Redesigning a minibinder for 5-formyltetrahydrofolate cyclo-ligase

The target is 5-formyltetrahydrofolate cyclo-ligase from Bacteroidota.

Target sequence: MDKKELRKYIRELKKKYTQEERRLLSLEVWKKLEQDKHFQQAKIILAYWSLEDELYTHDFIKRWSREKIFLLPCVKGGELELRYFDGEEKLCPGEGYAIPEPVGEVFTDFDRIDLILVPGMAFDEAGNRLGRGKGYYDKILQNCKAYKIGVCFAFQFVEEVPTEPHDIRMDAVMK

Starting binder sequence: QKSDLSDEEFEEKKNKARDVYREYFKSGDLALYSQAMAHMAGMTAKEKYNAIDEFDQEFEKEANQ

Folding the sequences together gives this model.
Amino acid sequence: MDKKELRKYIRELKKKYTQEERRLLSLEVWKKLEQDKHFQQAKIILAYWSLEDELYTHDFIKRWSREKIFLLPCVKGGELELRYFDGEEKLCPGEGYAIPEPVGEVFTDFDRIDLILVPGMAFDEAGNRLGRGKGYYDKILQNCKAYKIGVCFAFQFVEEVPTEPHDIRMDAVMK
Amino acid sequence: QKSDLSDEEFEEKKNKARDVYREYFKSGDLALYSQAMAHMAGMTAKEKYNAIDEFDQEFEKEANQ
Repeated sequence: MDKKELRKYIRELKKKYTQEERRLLSLEVWKKLEQDKHFQQAKIILAYWSLEDELYTHDFIKRWSREKIFLLPCVKGGELELRYFDGEEKLCPGEGYAIPEPVGEVFTDFDRIDLILVPGMAFDEAGNRLGRGKGYYDKILQNCKAYKIGVCFAFQFVEEVPTEPHDIRMDAVMK
Repeated sequence: QKSDLSDEEFEEKKNKARDVYREYFKSGDLALYSQAMAHMAGMTAKEKYNAIDEFDQEFEKEANQ
């Protein structure tokens, strides 16, 4: 199955779940992450503000932002920037796709990031990741040494993700 | 971005956090890290980042003496 076919397959699987079901499945993934030593030790975490059909992050980020520093990506002029998360009220509609993005100051100390929570369309046991096809995460992953956890619903964990030589692997996948 | 804390409140919280963070730095005890972050409640994420970066640099220098 090539990348396009796999994306289509996963999109069809997502339709089988309601928002409530996705929220409940997401809680189970976060419970597992909370027991992970890399998460427990992390001080500075790059996460994402989930889309409606992604593993739900909003409550997890708000809960843990009291004890950890979260960064969120935003798109500016076709490039991905990292900015501090300072509460949901400090997010605004982003460029292009109408996704809330942080309005805070840009974060540039990439070596200080301890952990990246990485979304994707699919993941496999080897840590390969299939993205949405825009390449934005590839730039962050190439330039950041932080431990990388792919986070997904269990149905997004597949036997094999088709890869290219420059694709960045996750250090772990939490499902 | 700047918190709504007065300068006095900010420095008091930062000083309490510094003391606890020093013990975290010596021990690696994550409960102490969480306590230091709790003392900085009301600061922005950037302000907290600047504080822990400053503490890391301060205590790393002390450890190398």

Every structure and binding outcome here is computed by a model, and none is measured in the laboratory.

Which is predicted to bind more strongly, K46Q/D56E or its parent, the best design so far? Prediction: the parent, here the starting binder. On the binder's third helix, Gln46 still touches target Tyr84 and Glu105, but lacks the charge for Lys46's salt bridge to Glu105. Glu56 keeps Asp56's bridge to target Arg112. The missing bridge may matter, though contacts with target Lys43 and Gln40 also disappear.

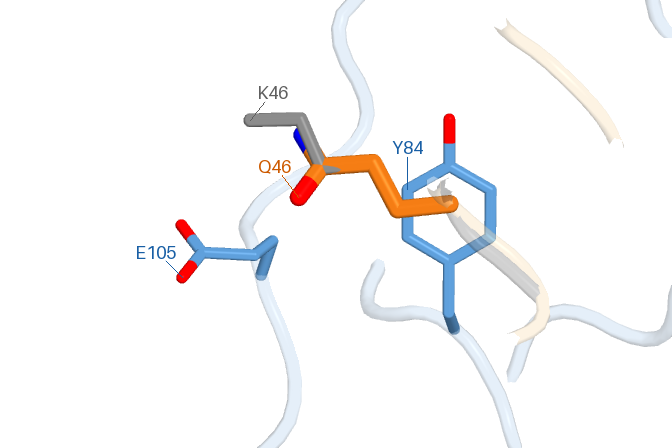
K46Q beside target Tyr84 and Glu105, with the old side chain gray, the new one orange and target residues blue. Dashes in these pictures mark polar contacts in a single prediction; only those that persist from model to model count as bonds in the text.

Is S34H/D56E expected to bind more tightly than the parent? Prediction: no, more weakly. In the second helix, His34 rests against target Glu67 without Ser34's hydrogen bond, while Glu56 now only grazes target Arg112. Contacts with target Lys43, Gln40 and Ile69 are also lost, and either mutation could be responsible.

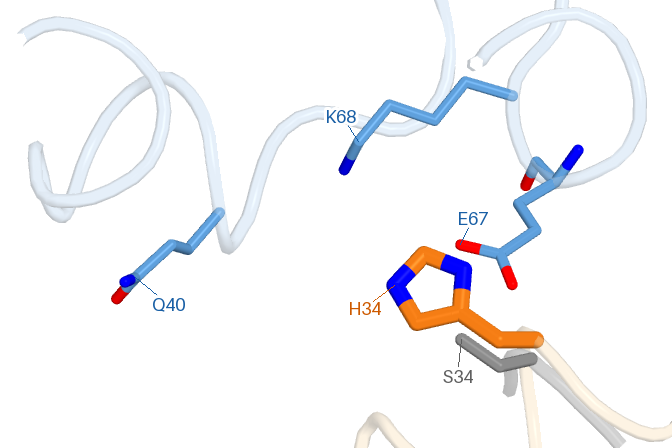
S34H with target Gln40, Glu67 and Lys68.

Does S34T/A45R reduce predicted binding? Prediction: yes, greatly. The model cannot place this variant reliably. In the parent, Ala45 of the third helix lies against target Tyr84, and its backbone hydrogen-bonds to target Asp86. Arginine may be too large there, but its effect cannot be separated from threonine's.

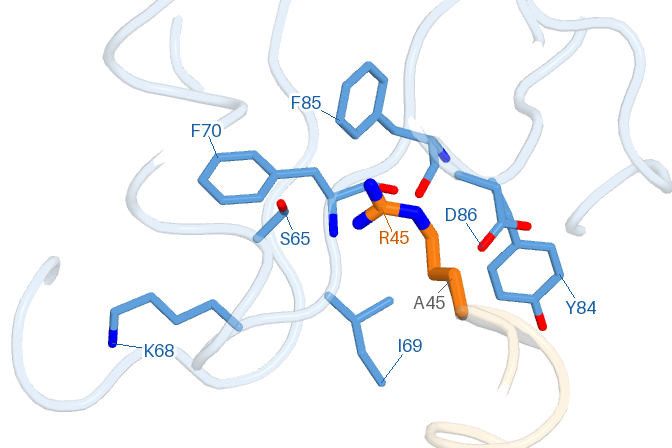
A45R laid onto the parent's pose, near target Ile69, Tyr84 and Asp86.

Does K48F enhance, reduce or preserve modelled affinity? Prediction: it reduces it. Lys48, in the third helix, only skims target Ser65, Arg66 and Ile69. Phenylalanine settles against Ile69, but binder Met37 loses its hold on that residue, so the ring may simply displace a useful hydrophobic contact.

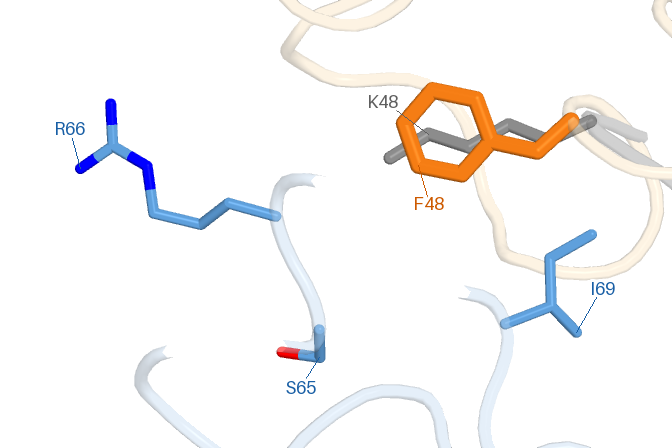
K48F with target Ser65, Arg66 and Ile69.

How does M37K/Y49L rank against the parent in predicted binding? Prediction: the parent is far stronger. Binder Tyr49 lies among target Ile44, Ile69, Tyr84, Phe107, Asp109 and Arg112, hydrogen-bonding to Asp109. Leucine, shorter and without a hydroxyl, loses Phe107 and Asp109. Lys37 keeps methionine's contact with target Glu67 but gives up Ile69. Both mutations plausibly thin the hydrophobic center, and binder Asp56's salt bridge goes too.

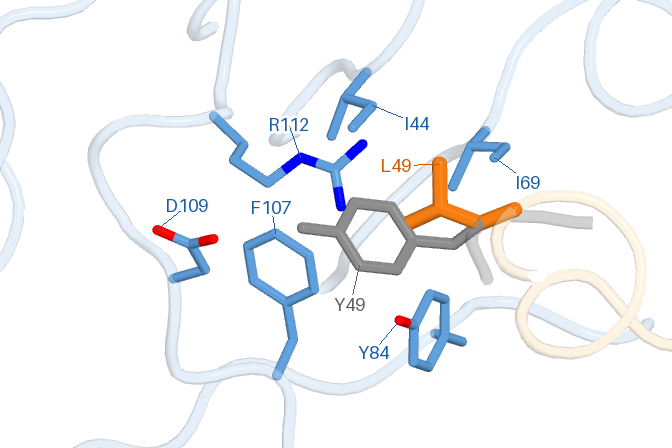
Y49L among target Ile44, Ile69, Tyr84, Phe107, Asp109 and Arg112.

Does Y24D/K46L tighten predicted binding? Prediction: no, it weakens it. Tyr24, in the first helix, hardly reaches target Lys43, whereas aspartate forms a salt bridge with it. Leu46 stays against target Tyr84 and Glu105 but loses the bridge to Glu105. The exchange looks unfavorable, though neither mutation is tested alone.

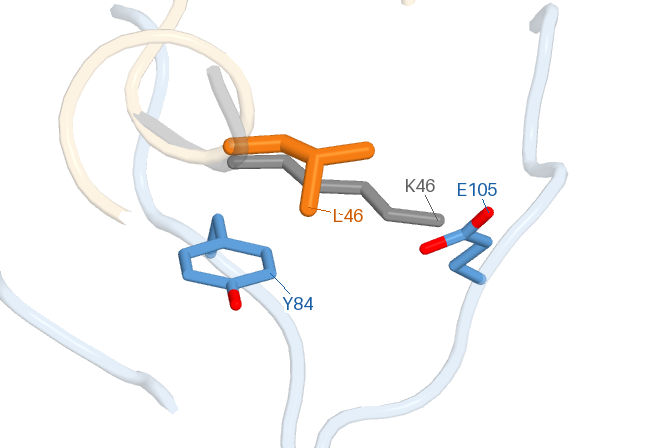
K46L with target Tyr84 and Glu105.

Is Y33K expected to reduce binding? Prediction: yes. Tyr33, in the second helix, lies against target Lys43. Lysine keeps that contact and hydrogen-bonds to the backbone of target Gln40 and Gln41, but brings a positive charge close to target Lys68. Repulsion and the missing ring probably outweigh the new bonds.

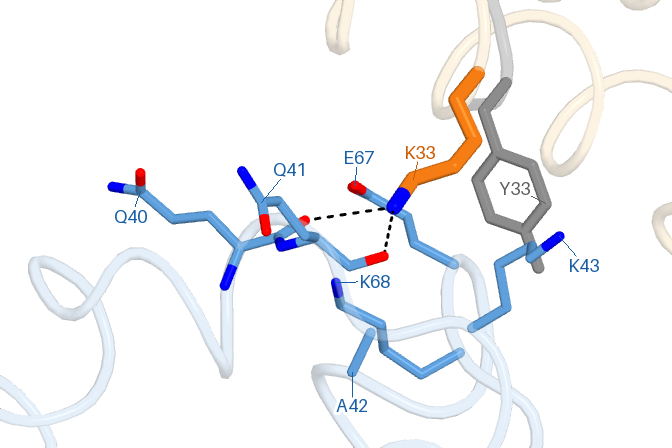
Y33K with target Gln40, Gln41, Lys43 and Lys68.

Is A45L modelled as affinity-enhancing, affinity-reducing or neutral? Prediction: strongly affinity-reducing. The binder adopts a different pose, with Leu45 meeting the target's Arg22 and Asp53 instead of Tyr84 and Asp86. Where the backbone approaches the target closely enough to hydrogen-bond, there seems to be no room for leucine.

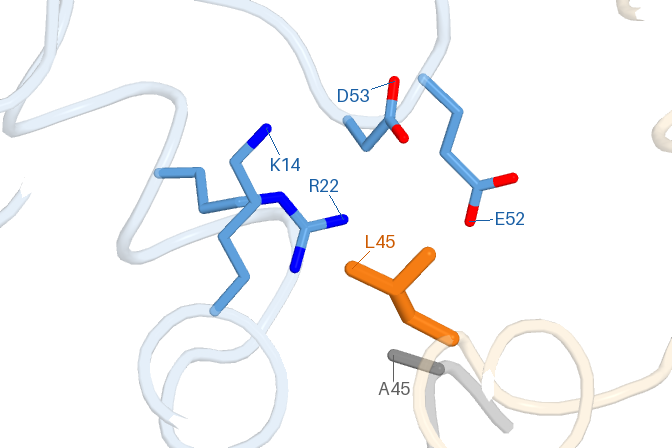
A45L with the parent laid onto the new pose, near target Arg22 and Asp53.

Which has the stronger predicted binding, A45G or the parent? Prediction: neither, as they look about equivalent. Glycine keeps the backbone bond to target Asp86 but has no methyl group to touch Tyr84. Contacts with target Lys43, Gln40 and Arg112 also drop away, so the contacts do not explain the tie. The parent stays.

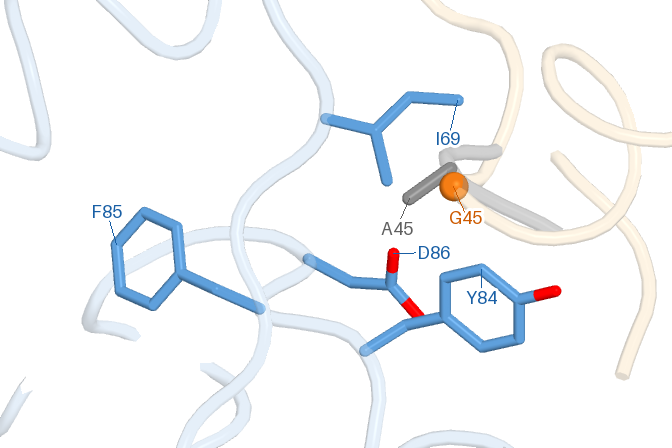
A45G with target Ile69, Tyr84, Phe85 and Asp86.

Should S34E bind more tightly in the model? Prediction: no, binding is essentially unchanged. Glutamate lies against target Glu67 without serine's hydrogen bond. That bond therefore appears dispensable, and even a like charge is tolerated. The mutation is not kept.

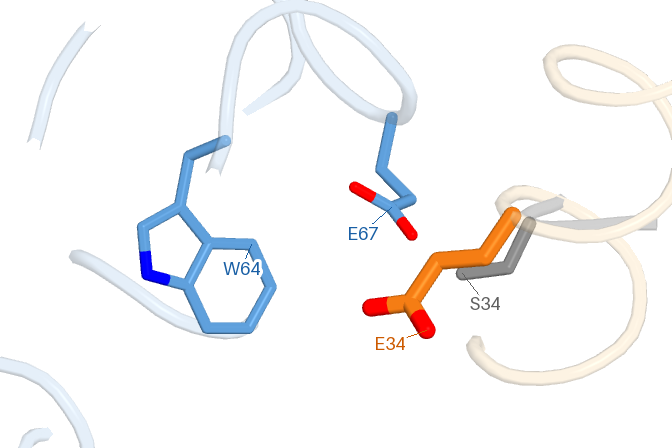
S34E with target Trp64 and Glu67.

Does A45W lower predicted affinity? Prediction: yes, sharply. No dependable pose emerges. Tryptophan is the bulkiest side chain, and the result fits a tight space where alanine meets target Tyr84 and Asp86.

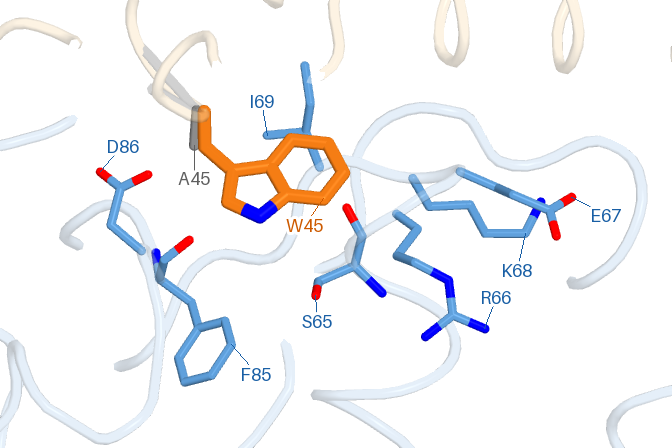
A45W laid onto the parent's pose, near target Ile69, Phe85 and Asp86.

How would you classify the predicted effect of Y24H/S34A on affinity? Prediction: enhancing. Where tyrosine scarcely reached target Lys43, His24 both nestles against it and hydrogen-bonds to it, as an uncharged imidazole can. Ala34 trades serine's hydrogen bond for simple contact with target Glu67. The gain belongs to the pair, and this variant becomes the parent.

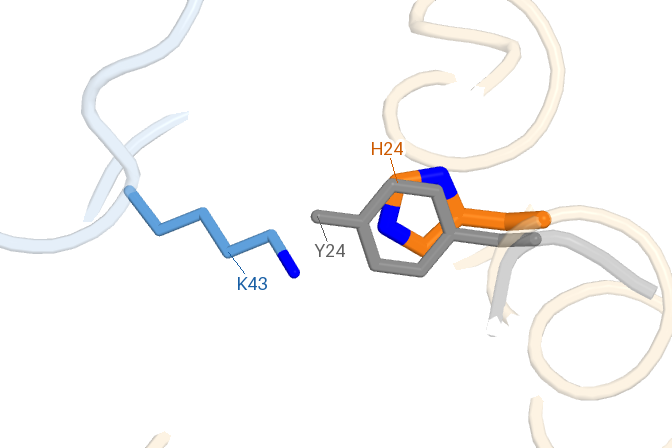
Y24H with target Lys43.

On this new parent, how does A45G compare in predicted binding? Prediction: the parent is stronger. Again glycine keeps the backbone bond to target Asp86 and loses Tyr84. Alanine's methyl group and greater helix propensity may help, but the contacts do not show why the loss counts here and not earlier.

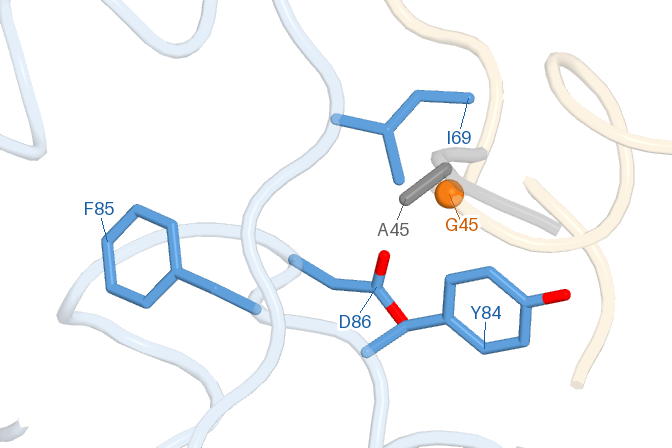
A45G with target Ile69, Tyr84, Phe85 and Asp86.

Is L30M predicted to bind more tightly than the parent? Prediction: yes. In the second helix, Leu30 touches target Gln40 and Gln41, while methionine touches only Gln41. Its flexible, unbranched chain may fit this polar surface more comfortably, though the contacts alone do not account for the gain. This variant becomes the parent, carrying Y24H/L30M/S34A.

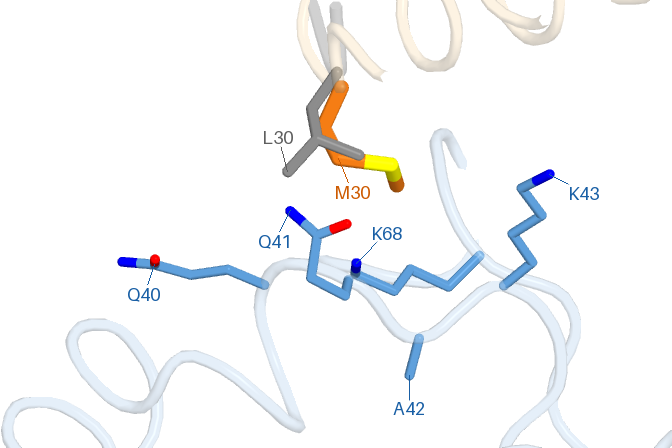
L30M with target Gln40, Gln41, Lys43 and Lys68.

Does Y33N weaken modelled binding? Prediction: yes, severely. The model finds no trustworthy placement for the binder. Asparagine is short and polar, and probably cannot replace the broad surface that tyrosine offers target Lys43. As with Y33K, removing the ring appears costly.

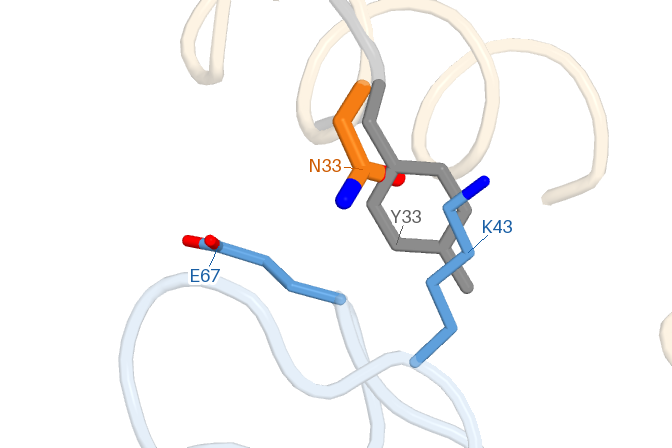
Y33N laid onto the parent's pose, near target Lys43 and Glu67.

Is H24N/A45L expected to enhance affinity, reduce it or be neutral? Prediction: it greatly reduces it. The pose changes, Asn24 has no stable partner in place of target Lys43, and Leu45 leaves Tyr84 and Asp86 for the target's Asp53. A45L alone also moved the binder, so this says little about asparagine.

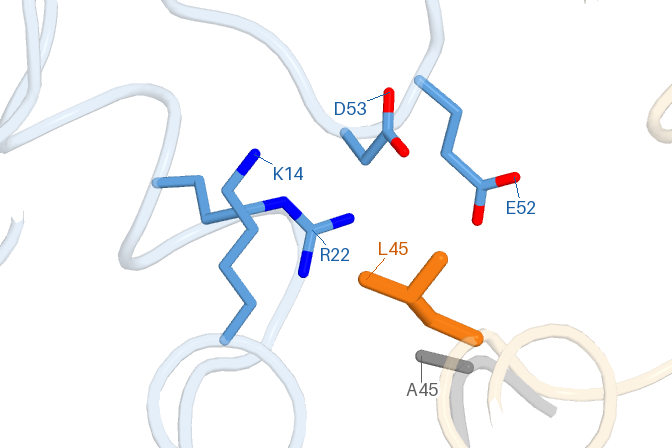
A45L with the parent laid onto the new pose, near target Arg22 and Asp53.

Which does the model favor, D53S or the parent? Prediction: neither, as binding is about equal. The binder's Asp53, in the third helix, forms a salt bridge with target Arg112, and serine substitutes a hydrogen bond. That may suffice because binder Asp56 still pairs with the arginine. The parent stays.

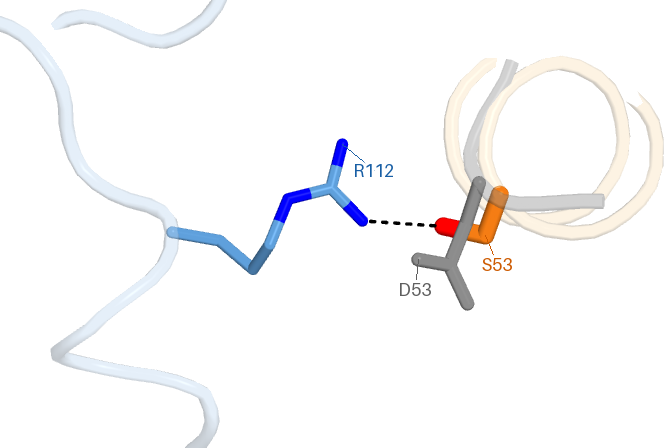
D53S with target Arg112.

Does M30L/K46L bind more tightly in the model? Prediction: no, far more weakly. Leu30 regains target Gln40 but undoes an earlier improvement, and Leu46 again gives up the salt bridge to target Glu105. Binder Tyr49 gains a hydrogen bond to target Arg112, while His24 no longer lies snugly against target Lys43. Both mutations probably contribute.

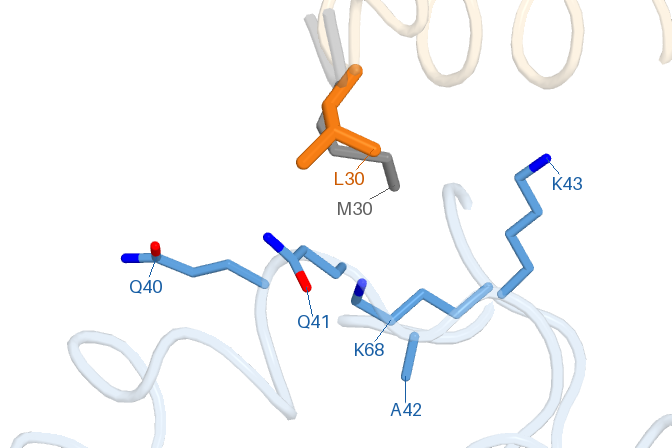
M30L with target Gln40, Gln41, Lys43 and Lys68.

The best design overall carries Y24H/L30M/S34A. It is predicted to bind far better than the starting binder, with a confidently modelled interface.

Final binder sequence: QKSDLSDEEFEEKKNKARDVYREHFKSGDMALYAQAMAHMAGMTAKEKYNAIDEFDQEFEKEANQ

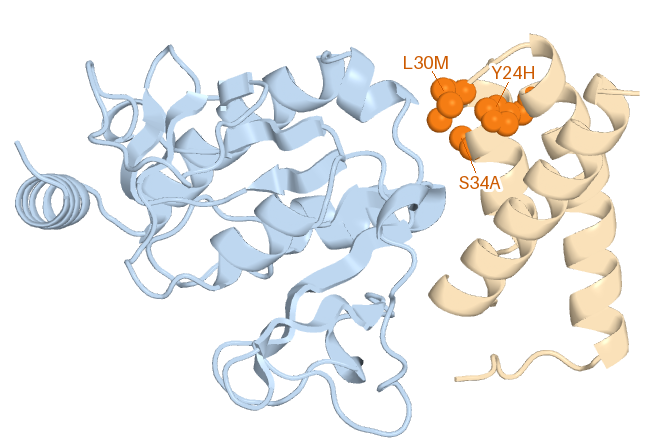
The final complex, with the target pale blue, the binder pale orange and the side chains that differ from the start as orange spheres.

What does this target want from a binder? On the third helix, the predictions favor alanine at 45, small enough to sit by target Tyr84 while the backbone bonds to Asp86. They also favor keeping Tyr49, which reaches target Ile44, Tyr84, Phe107 and Asp109, and Lys46 opposite target Glu105, although both were changed only alongside other mutations. Target Arg112 is met by binder Asp56 and a polar residue at 53, where aspartate and serine do about equally well.

On the first two helices, the predictions favor surrounding target Lys43 with Tyr33's ring and hydrogen bonds from Tyr21 and His24. Methionine at 30 suits target Gln41, and Met37 covers target Ile69. Position 34 seems to need no hydrogen bond to target Glu67, and alanine serves in combination with His24.

The predictions argue most strongly against bulk at binder position 45 and losing the ring at 33. They also disfavor phenylalanine at 48 and every variant that gives up the positive charge at 46.